# Fitting a helical minibinder to the glycine cleavage H protein

The target is a bacterial glycine cleavage system H protein, a small carrier that shuttles reaction intermediates between the enzymes that break down glycine. The site is a patch of strands and loops with a short helical stretch beside it, where acidic side chains mix with valines and a tyrosine.

Target sequence: MNNTPDHLRYATSHEWALLNADGTVSVGITDHAQEALGDIVYLELPALNSRLERGQQAGIVESVKAASDIYAPISGTVIEVNDTLTEAPEGINSHPYDSWFYKLQPTDVKELDLLLDAAGYQASV

The binder has 66 residues in three helices, and its starting sequence is: SRAAAVKAARRYFMSLLRALRDQLTDDEIKLLARMVGQFGKRERTPEEAIREMVEALEEFRREQAQ

Each design adds one or two mutations to the parent sequence, meaning the best one so far, and is compared with it. All structures and outcomes here are predictions from a structural model, plausible but untested by experiment.

## The helix faces along the target's strands

The first design pairs D26L with K30F on binder helix 2, and it is disfavored by the calculation. In the parent sequence, Asp26 rests against target Val64, while Lys30 lies across target Asp39, Val41 and Val64 and forms a salt bridge with the aspartate. With both made hydrophobic, the model cannot place the binder reliably. The lost charge pair may contribute, but the two mutations cannot be separated.

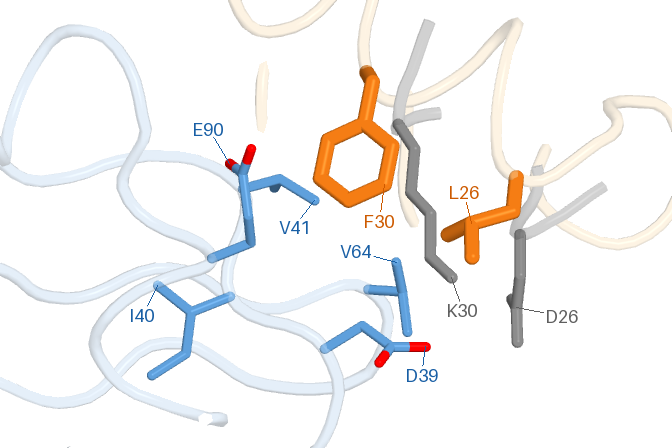
K30F and D26L near target Asp39, Val41 and Val64, with old side chains in gray, new ones in orange and target residues in blue. Each close-up shows one of several predicted models, with close polar atoms joined by dashes; the text goes by what most predictions agree on, which may be fewer bonds.

D26M with A33F, on the same helix, makes little difference in silico. Binder Met26 keeps the contact with target Val64 and adds Asp39. Where Ala33 meets only target Val41, the larger Phe33 also reaches target Tyr42 and Glu62. The binder shifts, however: its Arg18 gains contacts while its Lys7, Arg10 and Lys30 give some up. These changes may cancel, and neither mutation is kept.

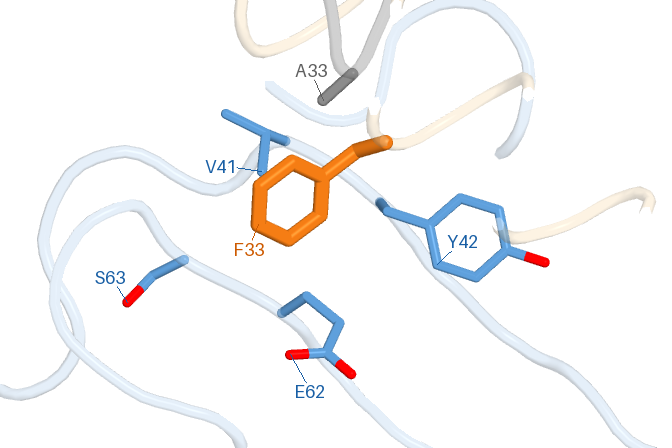
A33F beside target Val41, Tyr42 and Glu62.

Combining M14D on helix 1 with I29Q on helix 2 gives a large predicted loss. Binder Met14 normally leans on target Tyr42 and Glu62, and Ile29 on target Val64. The variant has no dependable binding geometry. It plausibly suffers from making two nonpolar contacts polar, and from putting a carboxylate next to a glutamate.

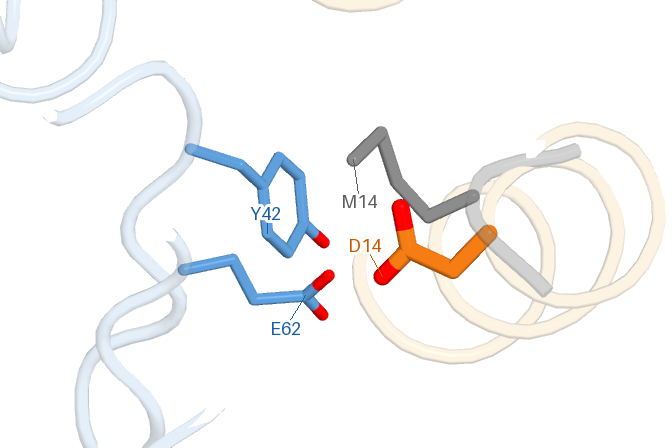
M14D laid onto the parent's pose, with target Tyr42 and Glu62.

K7E and R18E, two charge reversals on helix 1, are strongly disfavored. The parent's Lys7 touches target Glu44, and its Arg18 forms a salt bridge with target Glu62. Each replacement would set one acid against another, a likely reason why no convincing complex emerges.

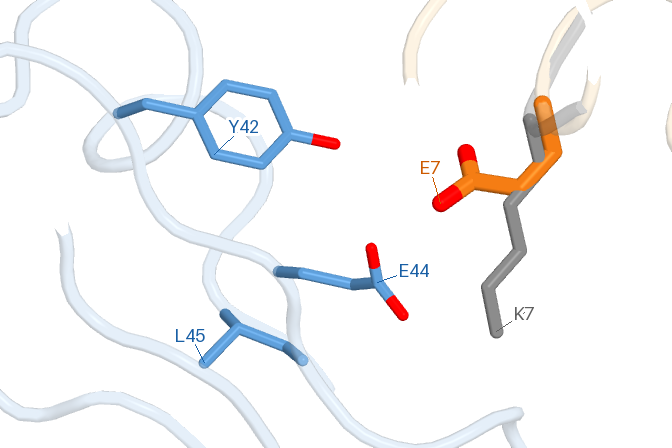
K7E overlaid on the parent's pose, near target Tyr42, Glu44 and Leu45.

On its own, K30H underperforms in silico, and the binder's placement becomes uncertain. Histidine is shorter than lysine and mostly neutral, so it probably reproduces neither the salt bridge to target Asp39 nor the flexible stem that lies against target Val41 and Val64.

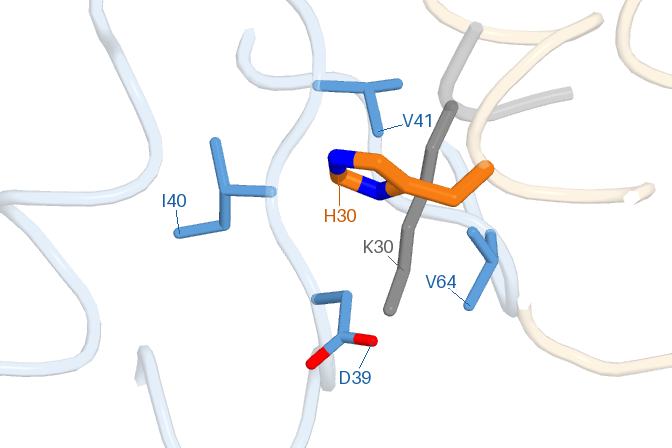
K30H with target Asp39, Ile40, Val41 and Val64.

Back on helix 1, K7L with R18A brings a predicted loss. Leucine removes the positive charge near target Glu44, alanine cannot bridge to target Glu62, and the model finds no clear docking. The setback is smaller than with glutamates at these positions, which fits the idea that losing an attraction costs less than turning it into repulsion.

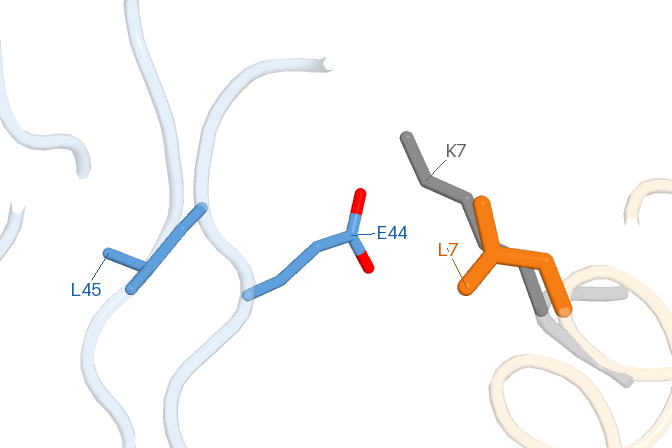
K7L placed on the parent's pose, beside target Glu44 and Leu45.

The calculation disfavors the single mutation M14R. An arginine might seem a natural partner for target Glu62, yet no trustworthy pose results. Binder Met14 also sits against the ring of target Tyr42, so this position appears to value a nonpolar fit over an extra charge.

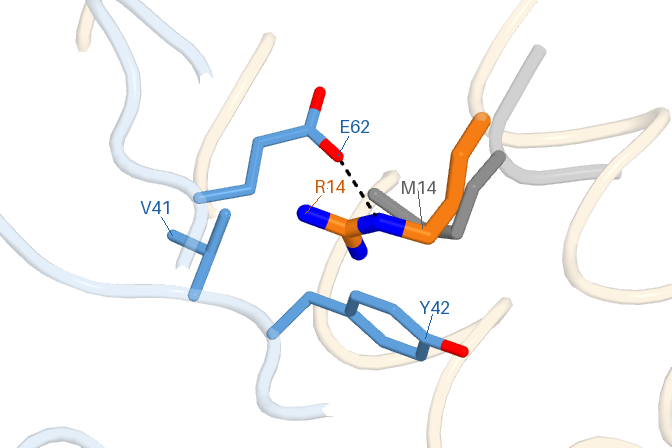
M14R near target Val41, Tyr42 and Glu62.

## Helix 3 and the rim around target Val64

E63R, on binder helix 3, leaves the prediction essentially unchanged. Neither the glutamate nor the arginine makes a lasting contact with the target. Positive charge added away from the acidic site seems to offer little, and the parent sequence stays.

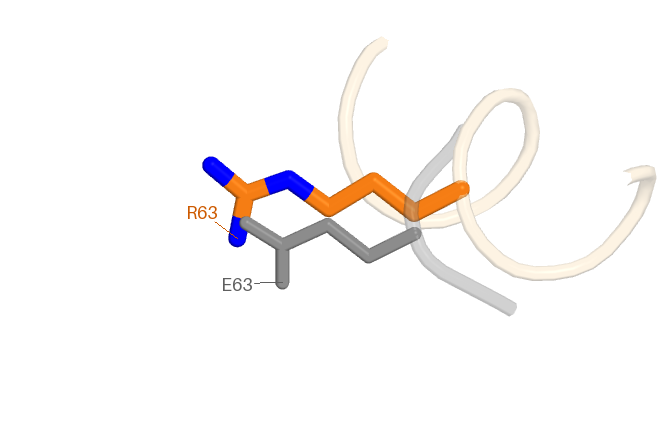
E63R on the binder, with no target residue near enough to draw.

Returning to helix 2, K30G produces a predicted loss. Glycine has no side chain to pair with target Asp39 or cover the nearby valines, and the modelled complex becomes ill-defined. Glycine also tends to loosen helices, so the cost need not come from contacts alone.

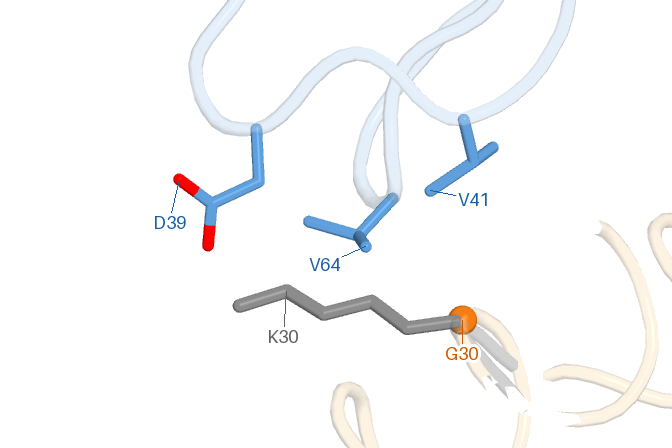
K30G laid onto the parent's pose, with target Asp39, Val41 and Val64.

A design carrying M14G and K30Y underperforms by a wide margin, with no reliable pose. It deletes the methionine that covers target Tyr42 and Glu62, and offers target Asp39 a bulky ring in place of a positive charge. The drop exceeds those for K30H and K30G, which hints at a cost from losing Met14, though tyrosine's own share is unknown.

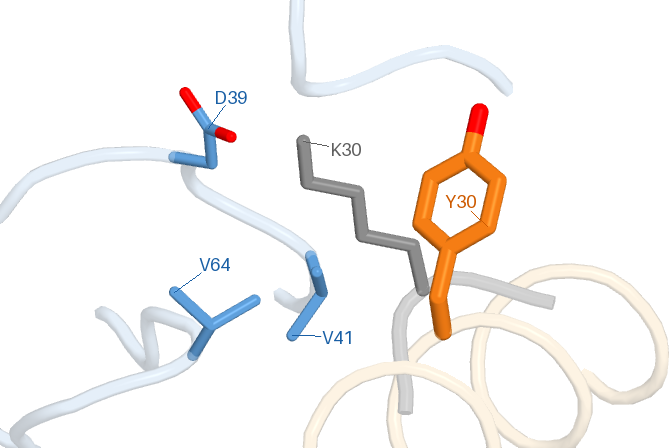
K30Y beside target Asp39, Val41 and Val64.

R21F, near the end of helix 1, is disfavored by the calculation. Binder Arg21 lies against target Lys65, and with phenylalanine there the model no longer settles on a placement. That contact alone does not explain the loss, though a rigid ring may suit this polar edge less well than a flexible hydrogen-bond donor.

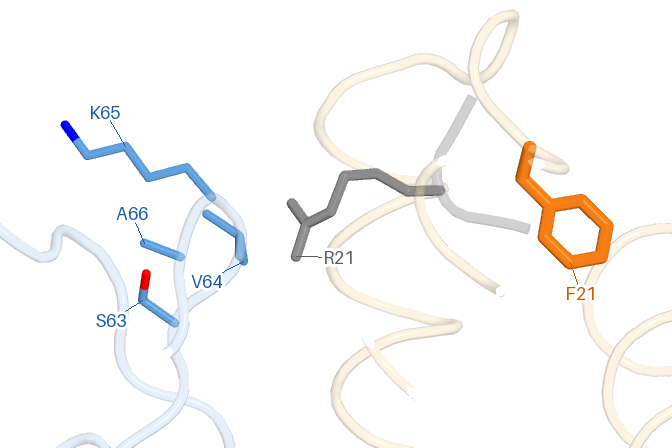
R21F with target Ser63, Val64, Lys65 and Ala66.

K30L together with A33G comes out about level with the parent sequence. Binder Leu30 still touches target Asp39 but has no salt bridge, Gly33 only grazes target Val41, and Asp26 leaves target Val64. Meanwhile, binder Arg18 gains hydrogen bonds to the backbone of target Ser63 and Ala66, which may compensate. Lys30 is therefore replaceable in at least one setting, but this pair is not carried forward.

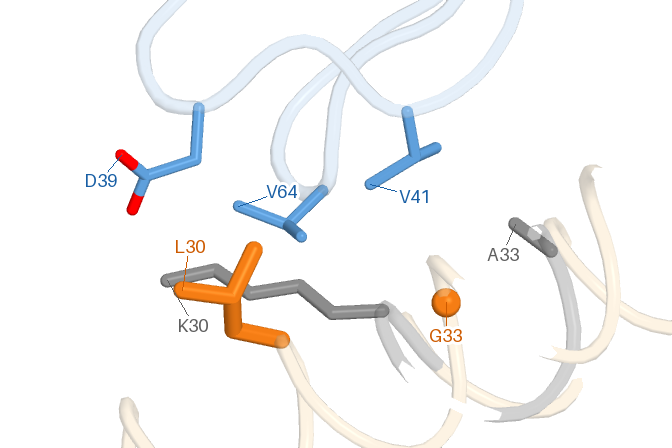
K30L and A33G near target Asp39, Val41 and Val64.

## The surface around target Tyr42 and Glu87

G37I, farther along helix 2, delivers a large predicted gain. Gly37 makes no consistent contact, whereas Ile37 nestles against target Tyr42, Glu87 and Pro89. The branched hydrocarbon probably fills an empty space by the tyrosine and proline rings, and replacing glycine may also steady the helix. This design becomes the parent sequence.

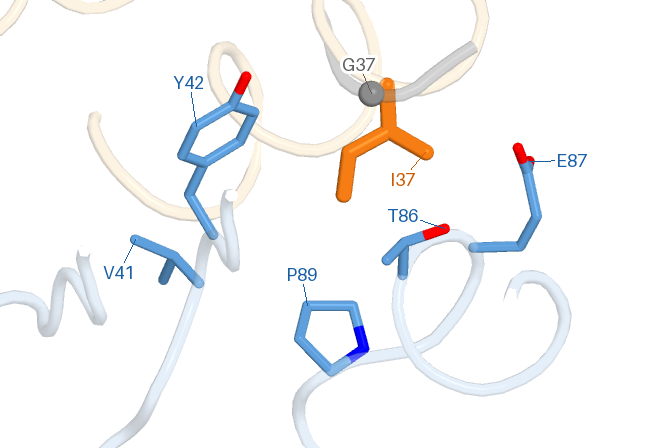
G37I among target Val41, Tyr42, Glu87 and Pro89.

Adding R11M on helix 1 and Q38F on helix 2 is heavily disfavored. In the new parent, Arg11 forms a salt bridge with target Glu44, while Gln38 just brushes target Glu87. The variant cannot be docked with confidence. The broken bridge is one likely cause, although a phenyl ring beside an acid could also hurt.

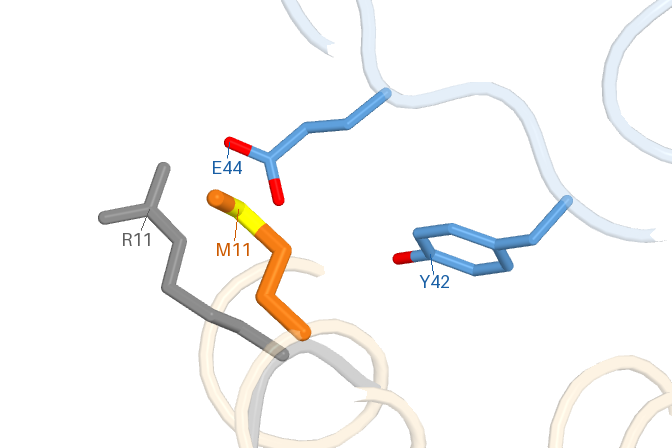
R11M overlaid on the parent's pose, with target Tyr42 and Glu44.

R10K with Q38H, again one mutation on each helix, outperforms the parent sequence in silico. Binder Arg10 lies on target Tyr42 and, in this parent, bridges to target Glu87; Lys10 only skims the tyrosine. His38 gives up the glutamine's faint touch on target Glu87. These thinner contacts do not explain the gain. Both mutations are carried forward.

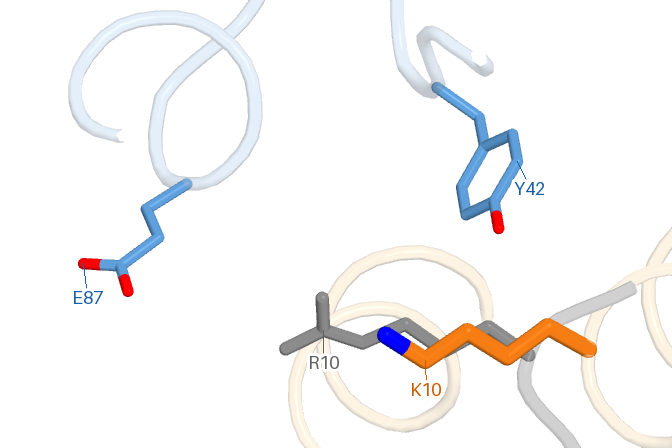
R10K beside target Tyr42 and Glu87.

## From target Glu62 across to Glu87

R18V and R21Y on helix 1 together cause a large predicted loss. In the current parent, Arg18 pairs with target Glu62 and touches Ala67, while Arg21 rests on target Lys65 and hydrogen-bonds to its backbone. Without them the binder finds no well-defined position. Valine is short and neither replacement is charged, so this polar network probably comes apart.

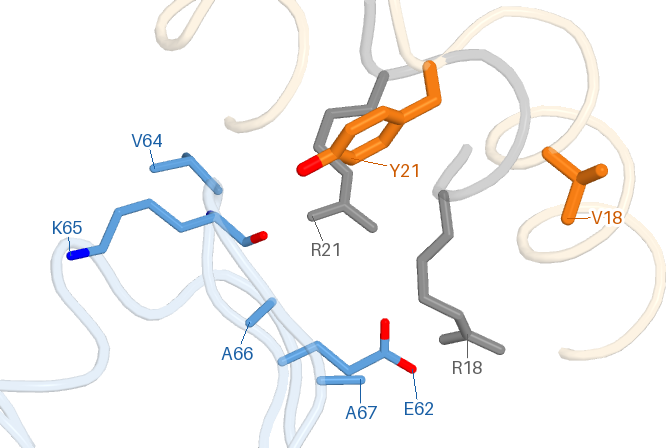
R18V and R21Y laid onto the parent's pose, near target Glu62, Lys65 and Ala67.

On helix 2, A33V with I37N falls far behind in the calculation, leaving no credible pose. Valine adds a branch where binder Ala33 meets target Val41, and asparagine puts a polar amide where Ile37 meets target Tyr42, Glu87 and Pro89. Given the G37I result, losing isoleucine likely matters, but valine may contribute too.

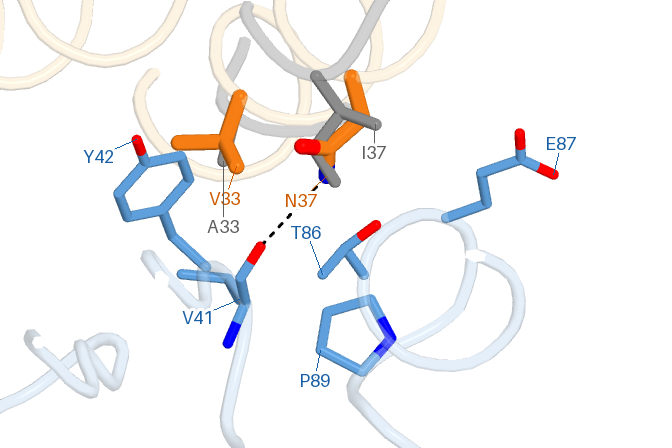
I37N and A33V with target Val41, Tyr42, Glu87 and Pro89.

I29R alone underperforms sharply. Ile29, on helix 2, makes a hydrophobic contact with target Val64, and once it is replaced the modelled interface is no longer dependable. A valine offers nothing to a charged guanidinium group, which suggests that this position needs a nonpolar side chain.

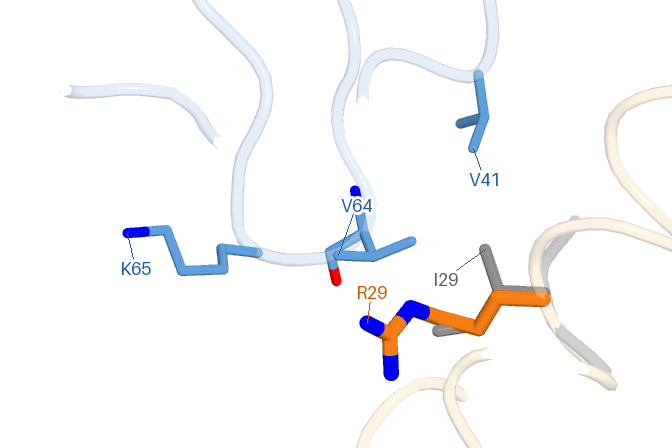
I29R placed on the parent's pose, beside target Val41, Val64 and Lys65.

S15G on helix 1 with H38N on helix 2 is favored by the calculation. Neither serine nor glycine at position 15 holds a target contact, and Asn38 adds only a light touch on target Glu87. The larger changes lie elsewhere: binder Arg21 gains a salt bridge to target Glu62 and a contact with Ala66, binder Val36 reaches target Tyr42, and binder Lys7 leaves target Glu44. A subtle resettling of the helices may be responsible, though neither mutation can be credited alone. Both are kept.

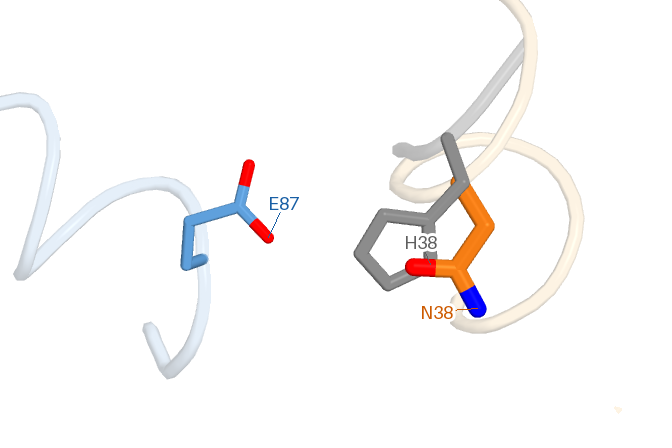
H38N near target Glu87.

## What this target wants from a binder

The best design overall carries R10K, S15G, G37I and Q38N relative to the start. It far outperforms the starting sequence in silico, and its interface is predicted with confidence.

Final sequence: SRAAAVKAAKRYFMGLLRALRDQLTDDEIKLLARMVINFGKRERTPEEAIREMVEALEEFRREQAQ

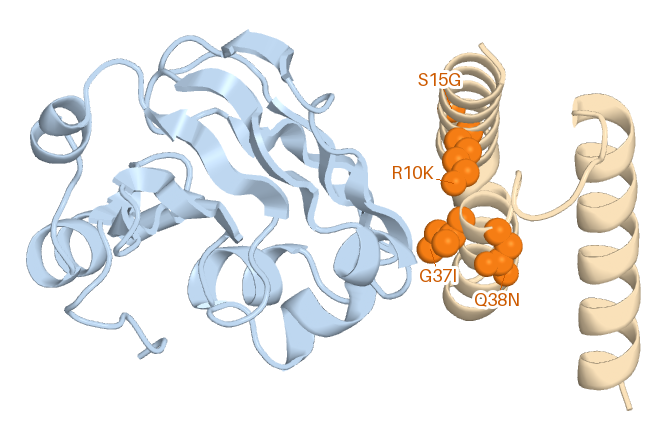
The whole final complex, with the target in pale blue, the binder in pale orange and side chains that differ from the start as orange spheres.

The predictions favor a nonpolar center. Binder Ile37 covers target Tyr42, Glu87 and Pro89, Ile29 meets target Val64, and Met14 lies on target Tyr42 and Glu62, with a single mutation supporting each choice. Binder Ala33 and Val36 complete this surface against target Val41 and Tyr42.

Around that center, the model prefers long, positive side chains facing the target's acids. Binder Arg11 pairs with target Glu44, Arg18 and Arg21 with target Glu62, and Lys30 with target Asp39, although leucine at position 30 is tolerated alongside Gly33. The evidence for Arg11 and Arg18 comes only from paired mutations. Binder Arg34 and Lys41 bridge to target Glu90 and Glu87, respectively, but no design varies them.

The calculations argue against charged or polar residues in the center, acids facing target acids, and rings at binder positions 21 and 30. They favor filling the space beside target Tyr42 with a hydrophobic side chain, keeping the arginines that face target Glu44 and Glu62, and exploring peripheral binder positions such as 10, 15 and 38, where direct contacts are a poor guide to the predicted outcome.